Scientist: The target is an RloB family protein from Gordonibacter urolithinfaciens: MIKPKLHLIVSEGTKTELQYFQAFADEVNRRFSGEGRRAADRIRFRVKGVGDNTLAVFEEARRLAREWERETGMPPSHVWVVYDKDDFPDERFDEVERLCRCEQDGETAYHALWSNQCVELWFLLHFENLQSDISRNDYCGKLGDCMRQRGLGDRYRKNDPLLFEKLFPLRIEAMRNAERLMARREEGLPPSKCAPGTKVYELFSELEWCFC

The starting nanobody, numbered sequentially along the chain, is: EVQLLESGGGLVQAGDSLRLSCAASGRTLRLKNMGWFRQAPGKEREFVAAISRITGVTYYADSVKGRFTISRDNAKNTVYLQMNSLKPEDTAIYYCAAAPSVLPSRYSNPSSYNYWGQGTQVTVSS

This is the structural model for those sequences.
Amino acid sequence: MIKPKLHLIVSEGTKTELQYFQAFADEVNRRFSGEGRRAADRIRFRVKGVGDNTLAVFEEARRLAREWERETGMPPSHVWVVYDKDDFPDERFDEVERLCRCEQDGETAYHALWSNQCVELWFLLHFENLQSDISRNDYCGKLGDCMRQRGLGDRYRKNDPLLFEKLFPLRIEAMRNAERLMARREEGLPPSKCAPGTKVYELFSELEWCFC
Amino acid sequence: EVQLLESGGGLVQAGDSLRLSCAASGRTLRLKNMGWFRQAPGKEREFVAAISRITGVTYYADSVKGRFTISRDNAKNTVYLQMNSLKPEDTAIYYCAAAPSVLPSRYSNPSSYNYWGQGTQVTVSS
Repeated sequence: MIKPKLHLIVSEGTKTELQYFQAFADEVNRRFSGEGRRAADRIRFRVKGVGDNTLAVFEEARRLAREWERETGMPPSHVWVVYDKDDFPDERFDEVERLCRCEQDGETAYHALWSNQCVELWFLLHFENLQSDISRNDYCGKLGDCMRQRGLGDRYRKNDPLLFEKLFPLRIEAMRNAERLMARREEGLPPSKCAPGTKVYELFSELEWCFC
Repeated sequence: EVQLLESGGGLVQAGDSLRLSCAASGRTLRLKNMGWFRQAPGKEREFVAAISRITGVTYYADSVKGRFTISRDNAKNTVYLQMNSLKPEDTAIYYCAAAPSVLPSRYSNPSSYNYWGQGTQVTVSS
């Protein structure tokens, strides 16, 4: 039996991020981890939060990847590290991307999925081609307005269990807006100097074939 | 894996137009970027244009902006390069390239691309 490709998402962020990424993972797992798929296309996702421990998010991601390897007998093919600028001093925020790039165990790719200032930027890009940084407090209001206009609720709520389902139909627009935003990034600038910016779209780009 | 086949090259005069095509075959579902590079004799391979297969976002080298247009037809797994107002300095072998990754900050780096065609010659006489 060909074993599925294993994907691990490790989130530093709030429970909204965990719920959102868990819903993403559940949908992929439902479609592609079972016996009804071609063996070469089988994938399985797991999502973990950092929790209360004091480890840096990258080190916790490595620990969780090794833990899952002990459970399954094989390392994850991809580890997606999700984190926001608001949670870190500049130096620590920038270091996570460098560590992901430098981790070379031969079998596991580490991906730094940062958002500057916060993951709500990724949610807002489903509705708008945002090009200028805005206050974190303004994201929630703008999201609420956009969602109301689309009949997706009266406001943005940080614990909305349906957020993934609500945003999913707009994902191509979000990826387009994120690509355009990130193309403006000056070459060589560290993530802390790239506001607004988000790499969350890279997860969706990697897995879009799953949803076609 | 993935095979890329370029067509449409040839000899033209300055000011003319030419359209290149690149058809991808094989396991193309996971390709995310396709693009064009070119190499003149004695020079390094240089970026020309790229397009995201998923979003349609395009990228251009400064030297070709406003003259060249990249486009896609995902149903045919094909990208096109429309080259207008050709100049003698556009003379080169043009290579199609494709990648399974989306890296907006690295779209111009040849090392970001995993698959390459054999190239098609474009010659622009004065």

Colleague: The structures and binding effects, however plausible, are predictions rather than measurements.

Scientist: The binder's CDR3 rests V102 against the target's E179, and P104 against E179, M182, A183 and Y201. Is V102F with P104I stronger, weaker or unchanged?

Colleague: Much weaker, by prediction, with no reliable pose. Extra bulk or the loss of proline's rigidity could be responsible.

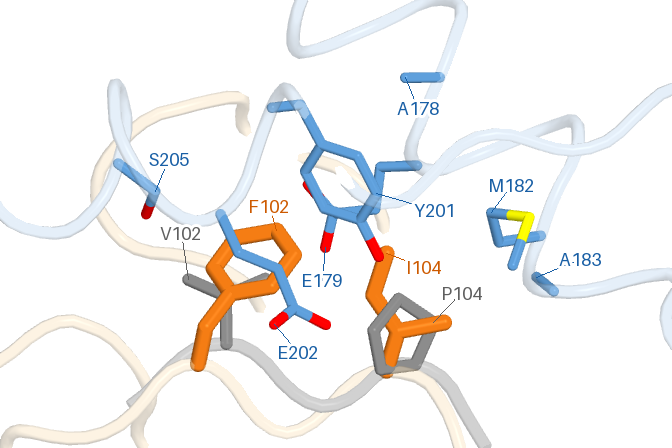
P104I and V102F near target E179, M182, A183 and Y201, with old side chains gray, new ones orange and target residues blue. These views use one predicted model apiece and draw its polar contacts as dashes; the text follows the consensus of the predictions, so the two can differ.

Scientist: In CDR1, R30 forms a salt bridge with the target's D41 and lies against W209. How is binding affected by R30N?

Colleague: Very negatively in the prediction, and the pose becomes uncertain. Short, neutral asparagine cannot form that bridge, which may contribute.

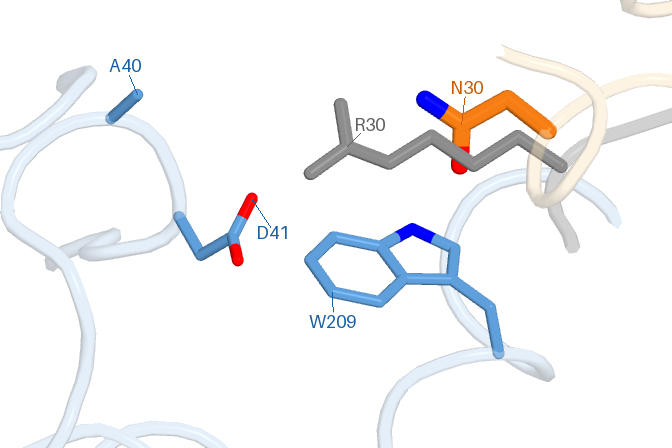
R30N beside target A40, D41 and W209.

Scientist: V57, in CDR2, touches the target's R176 and R180. Is V57L with R30T and P104I a good idea or a bad one?

Colleague: Bad; predicted binding drops. With three contact sites changed and no trustworthy pose, the cause is unclear.

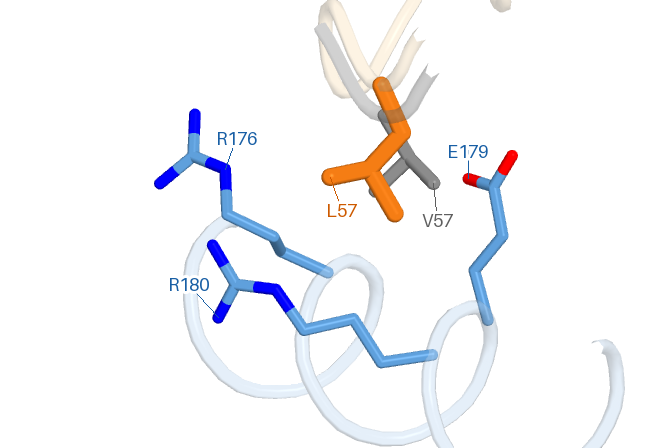
V57L beside target R176, E179 and R180.

Scientist: L103, in CDR3, only grazes the target's E202. Does L103F improve binding?

Colleague: No, it is predicted to worsen it. No pose is dependable, but a rigid ring may fit poorly where leucine can adjust.

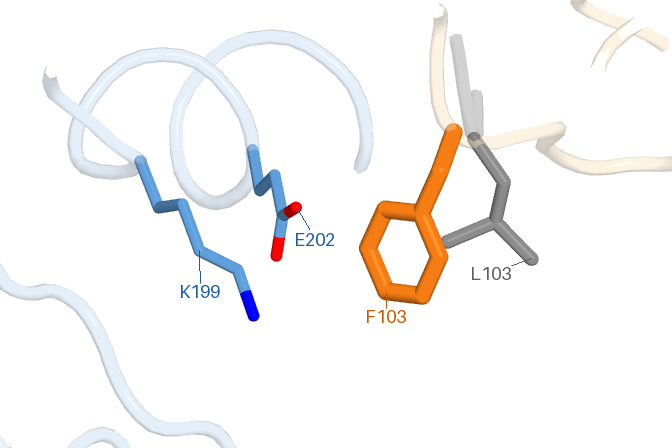
L103F near target K199 and E202.

Scientist: Would swapping the parent sequence for R30S with V102T help? That alters the contacts with target D41, W209 and E179.

Colleague: No, it is predicted to be a lateral change. S30 has no lasting contact, and T102 lies against the target's Y201. The binder also loses L29's packing on W209 and Y59's hydrogen bond to E179. These contacts don't explain the even result, but the bridge at 30 seems dispensable in this mutant.

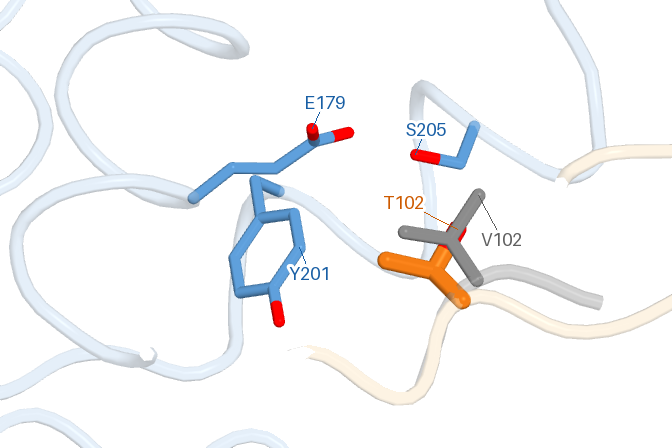
V102T among target E179, Y201 and S205.

Scientist: Where does R30W fall, replacing the arginine that touches target D41 and W209: stronger, weaker or no change?

Colleague: Predicted weaker, without a settled pose. Tryptophans can stack, but this one brings no charge for D41 and may be too bulky.

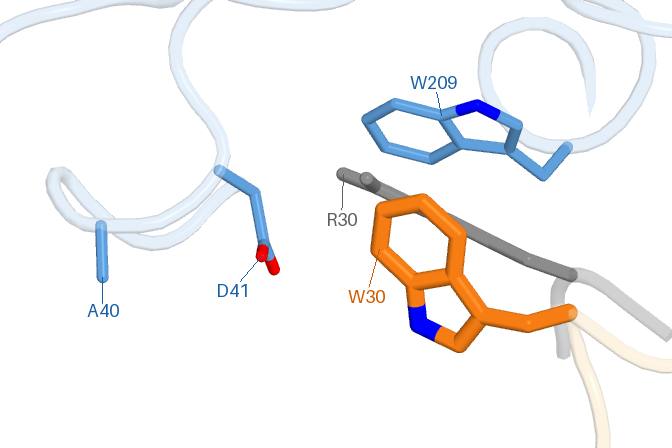
R30W beside target A40, D41 and W209.

Scientist: CDR1's K32 lies against the target's S205 and E206. What happens with K32H, plus V102H and P104K at the CDR3 contacts with E179?

Colleague: Computed binding falls sharply, and no convincing pose emerges. Polar groups may suit that CDR3 packing poorly, though no substitution is isolated.

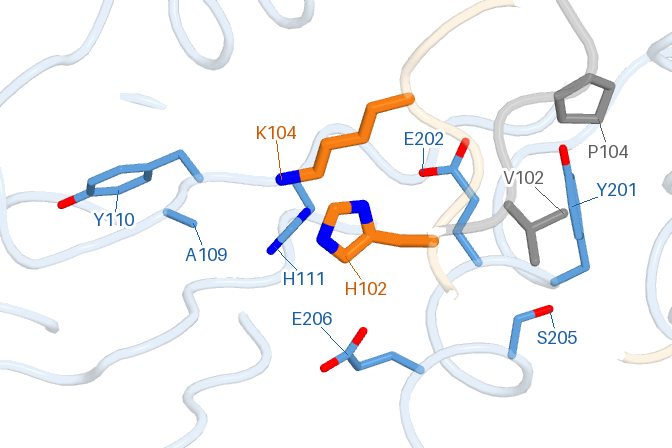
P104K and V102H overlaid on the parent's pose, near target Y201, E202, S205 and E206.

Scientist: The binder's L29 and R30 both touch the target's W209. Is L29Y with R30I a good idea?

Colleague: A bad one; expected affinity declines and the pose is unresolved. The added ring or the lost charge could be at fault.

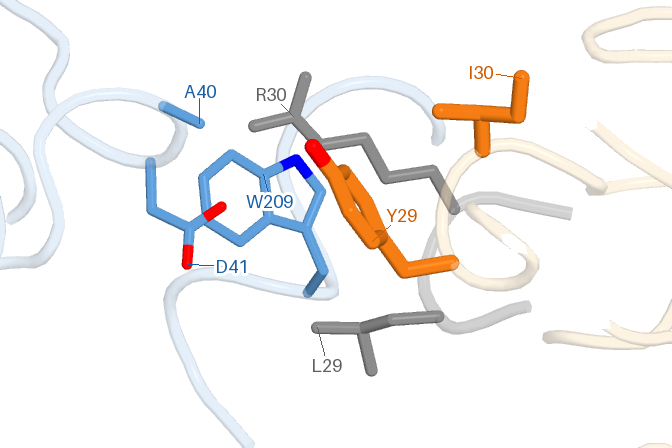
L29Y and R30I near target A40, D41 and W209.

Scientist: In CDR2, S52 hydrogen-bonds to the target's E179. Does S52N improve binding?

Colleague: Yes, in the prediction, and this becomes the parent sequence. N52 keeps the hydrogen bond and also packs against E179. The longer amide probably fits the glutamate more closely, although binder K32 stops packing on E206, and T55 on E179.

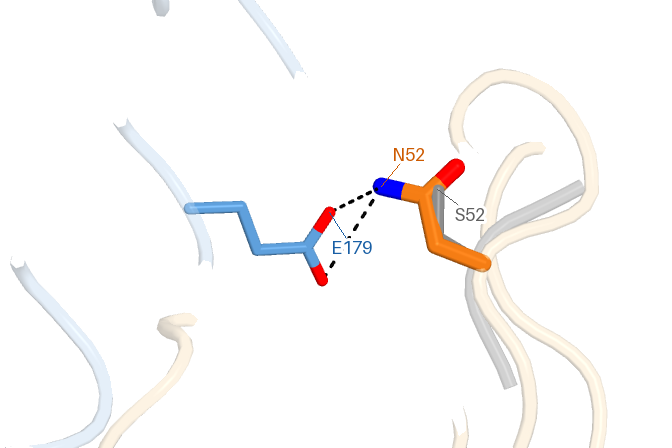
S52N beside target E179.

Scientist: Now R30 touches only the target's W209, V57 touches R176, E179 and R180, and CDR3's P100 has no regular partner. Would R30K, V57I and P100L improve on the parent sequence?

Colleague: Yes, a large predicted improvement, and all three carry forward. K30 and I57 keep the same partners, while L100 brushes the target's E206. Binder K32 gains a salt bridge to E206 and V102 packs against E179 and Y201, though P104 leaves E179. Isoleucine may better cover the carbon stems of those charged residues, but the credit can't be divided.

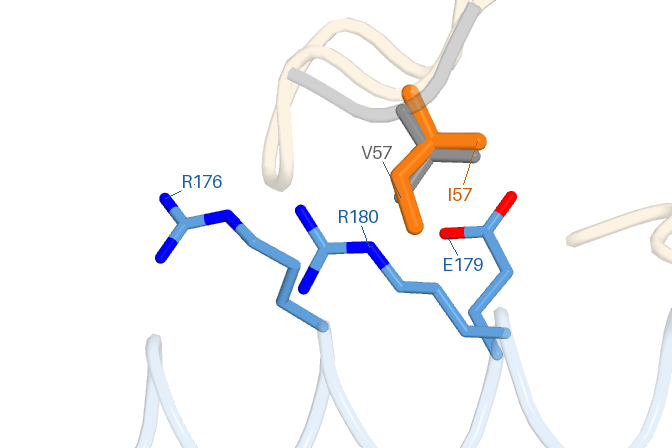
V57I against target R176, E179 and R180.

Scientist: Neither N33 in CDR1 nor S105 in CDR3 consistently touches the target. Is N33I with S105P stronger, weaker or the same?

Colleague: Predicted stronger, making it the new parent sequence. Neither new residue holds a contact, so they probably act by shaping the loops. Binder K30 now bridges to the target's D41, and S101 hydrogen-bonds to E206. K32 trades its E206 bridge for packing, and V102 leaves E179 and Y201.

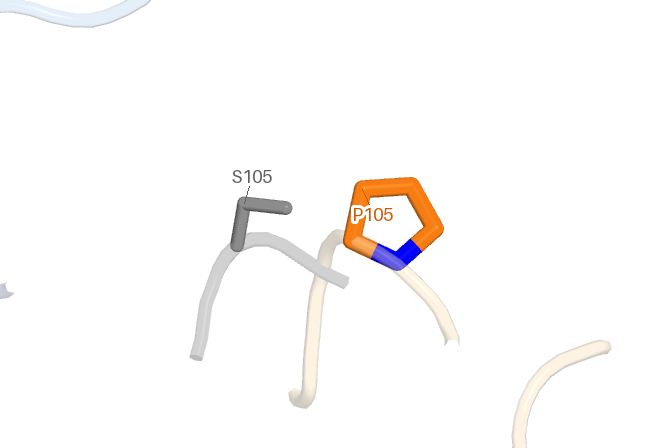
S105P, with the earlier binder overlaid on the new pose and no target residue near enough to draw.

Scientist: CDR1's R27 lies against the target's R38 despite their like charges. How does R27K affect binding, together with S101G at the E206 hydrogen bond?

Colleague: Negatively, the prediction says. Neither new residue keeps a contact. Binder K32 regains its E206 bridge, but K30 loses D41, and V102 loses its packing on S205 and backbone hydrogen bond to E206. Glycine lacks serine's hydroxyl and may loosen CDR3, though R27K could contribute.

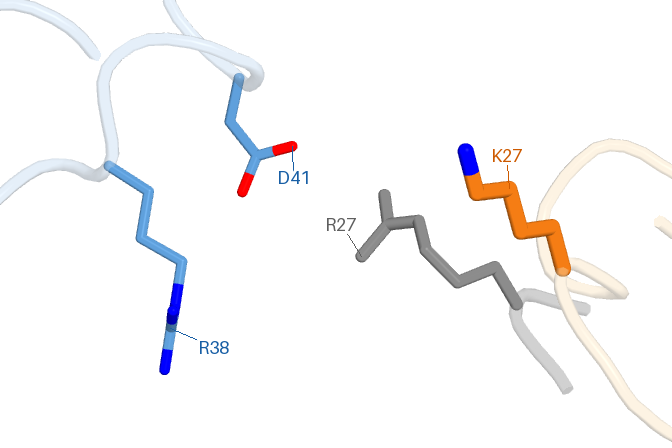
R27K near target R38 and D41.

Scientist: CDR2's N52 and Y59 both hydrogen-bond to the target's E179. Good idea or bad: N52P and Y59W, with R27K beside target R38?

Colleague: Bad; modelled binding drops steeply, leaving no credible pose. Proline cannot donate a hydrogen bond and tryptophan lacks the hydroxyl, so the hold on E179 plausibly suffers.

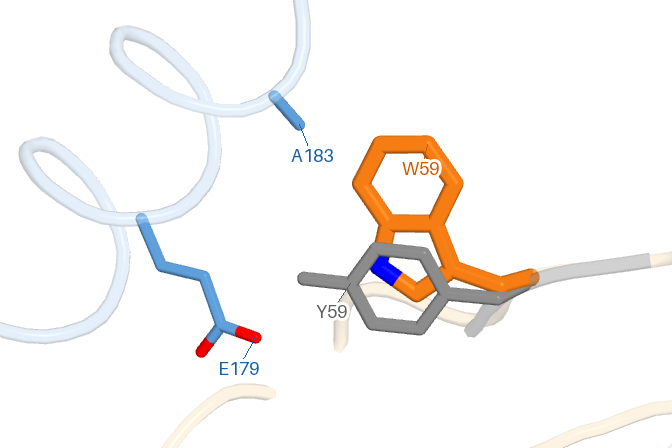
Y59W overlaid on the parent's pose, near target E179 and A183.

Scientist: Binder L29 touches the target's W209, N52 holds E179, and V102 now sits against S205 and E206. Do L29F, N52K and V102K improve binding?

Colleague: No, they make predicted binding much worse, with the pose in doubt. Lysines near glutamates sound attractive, but these sites may lack room for them, or for phenylalanine at 29.

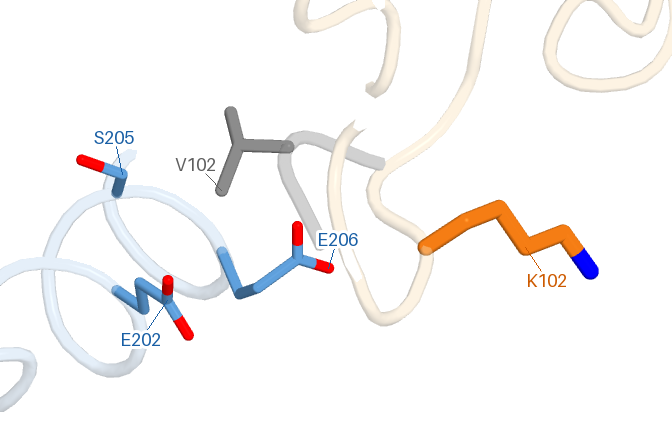
V102K overlaid on the parent's pose, near target E202, S205 and E206.

Scientist: Would L29Y with Y59E be an upgrade, changing the contacts with target W209 and E179?

Colleague: No, a major predicted setback. Y29 keeps W209 and adds packing and a hydrogen bond with D41, but E59 has no stable partner. Binder N52 stops packing on E179, and V102 on S205 and E206. Repulsion between E59 and the target's E179 is a plausible cause, though untested alone.

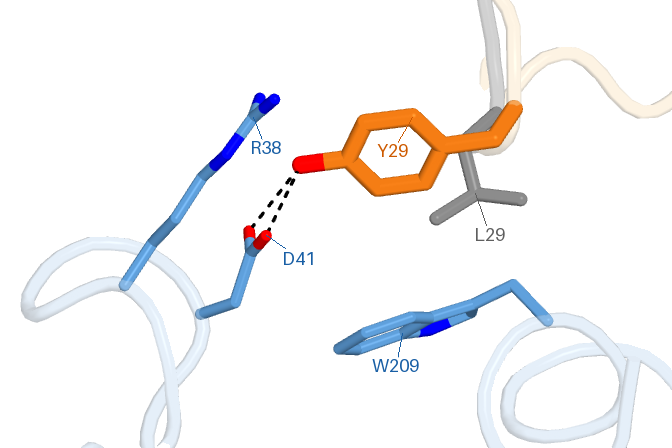
L29Y near target R38, D41 and W209.

Scientist: CDR2's T55 packs against the target's M175 and R176, hydrogen-bonds to E179, and makes a backbone hydrogen bond with R176. I57 covers R176, E179 and R180. Is T55D with I57R stronger, weaker or unchanged?

Colleague: Far weaker in the prediction, with no firm pose. Like charges may be the trouble: D55 would sit near E179, and R57 between two target arginines.

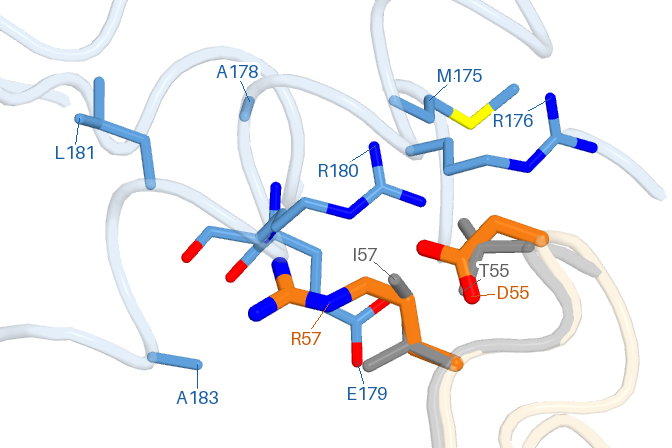
T55D and I57R overlaid on the parent's pose, near target M175, R176, E179 and R180.

Scientist: K30 bridges to the target's D41 and touches W209, while CDR3's R106 bridges to E187. How is binding affected by K30R with R106N?

Colleague: Negatively, as computed. R30 keeps both contacts, but N106 loses E187. Binder S101 and V102 lose their hydrogen bonds to E206, and V102 leaves S205. That suggests R106 helps anchor CDR3, although K30R isn't ruled out.

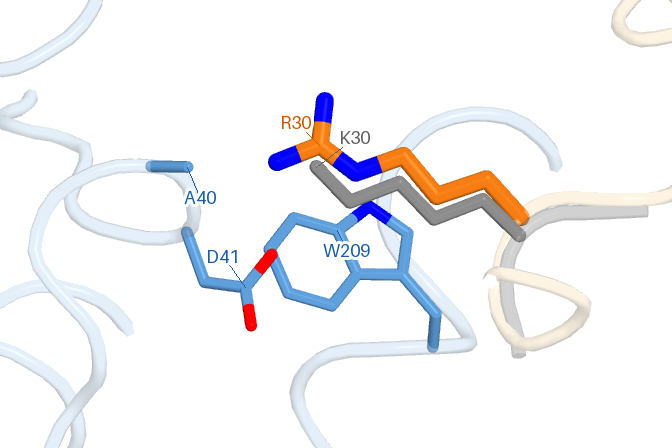
K30R beside target A40, D41 and W209.

Scientist: Which design comes out best overall?

Colleague: The mutant carrying R30K, N33I, S52N, V57I, P100L and S105P, with a confidently modelled interface and predicted binding far better than the start: EVQLLESGGGLVQAGDSLRLSCAASGRTLKLKIMGWFRQAPGKEREFVAAINRITGITYYADSVKGRFTISRDNAKNTVYLQMNSLKPEDTAIYYCAAALSVLPPRYSNPSSYNYWGQGTQVTVSS

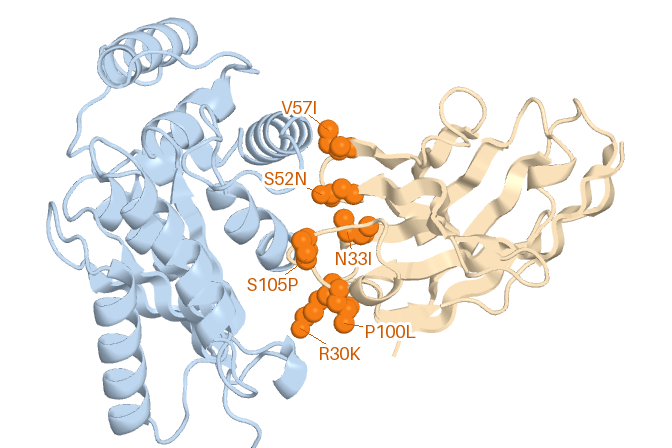
The final complex, with the target pale blue, the binder pale orange and side chains that differ from the start as orange spheres.

Scientist: So what does this target want from a binder?

Colleague: The predictions favor neutral hydrogen-bond donors around the target's E179, supplied by binder N52, T55 and Y59. They favor aliphatic packing nearby: I54 against M175, S205 and E208, and I57 across R176, E179 and R180. The target's E206 is held by binder K32, S101, V102 and L103, with L103 also reaching W80 and E202. At the edges, binder L29 and K30 cover W209, while the positive K30 and R106 pair with D41 and E187.

They disfavor asparagine or tryptophan at binder position 30 and phenylalanine at 103. On weaker evidence, from combined substitutions, avoid acids near the target's E179, arginine at binder 57, large residues at 102, aromatics at 29, and replacing P104, S101 or R106.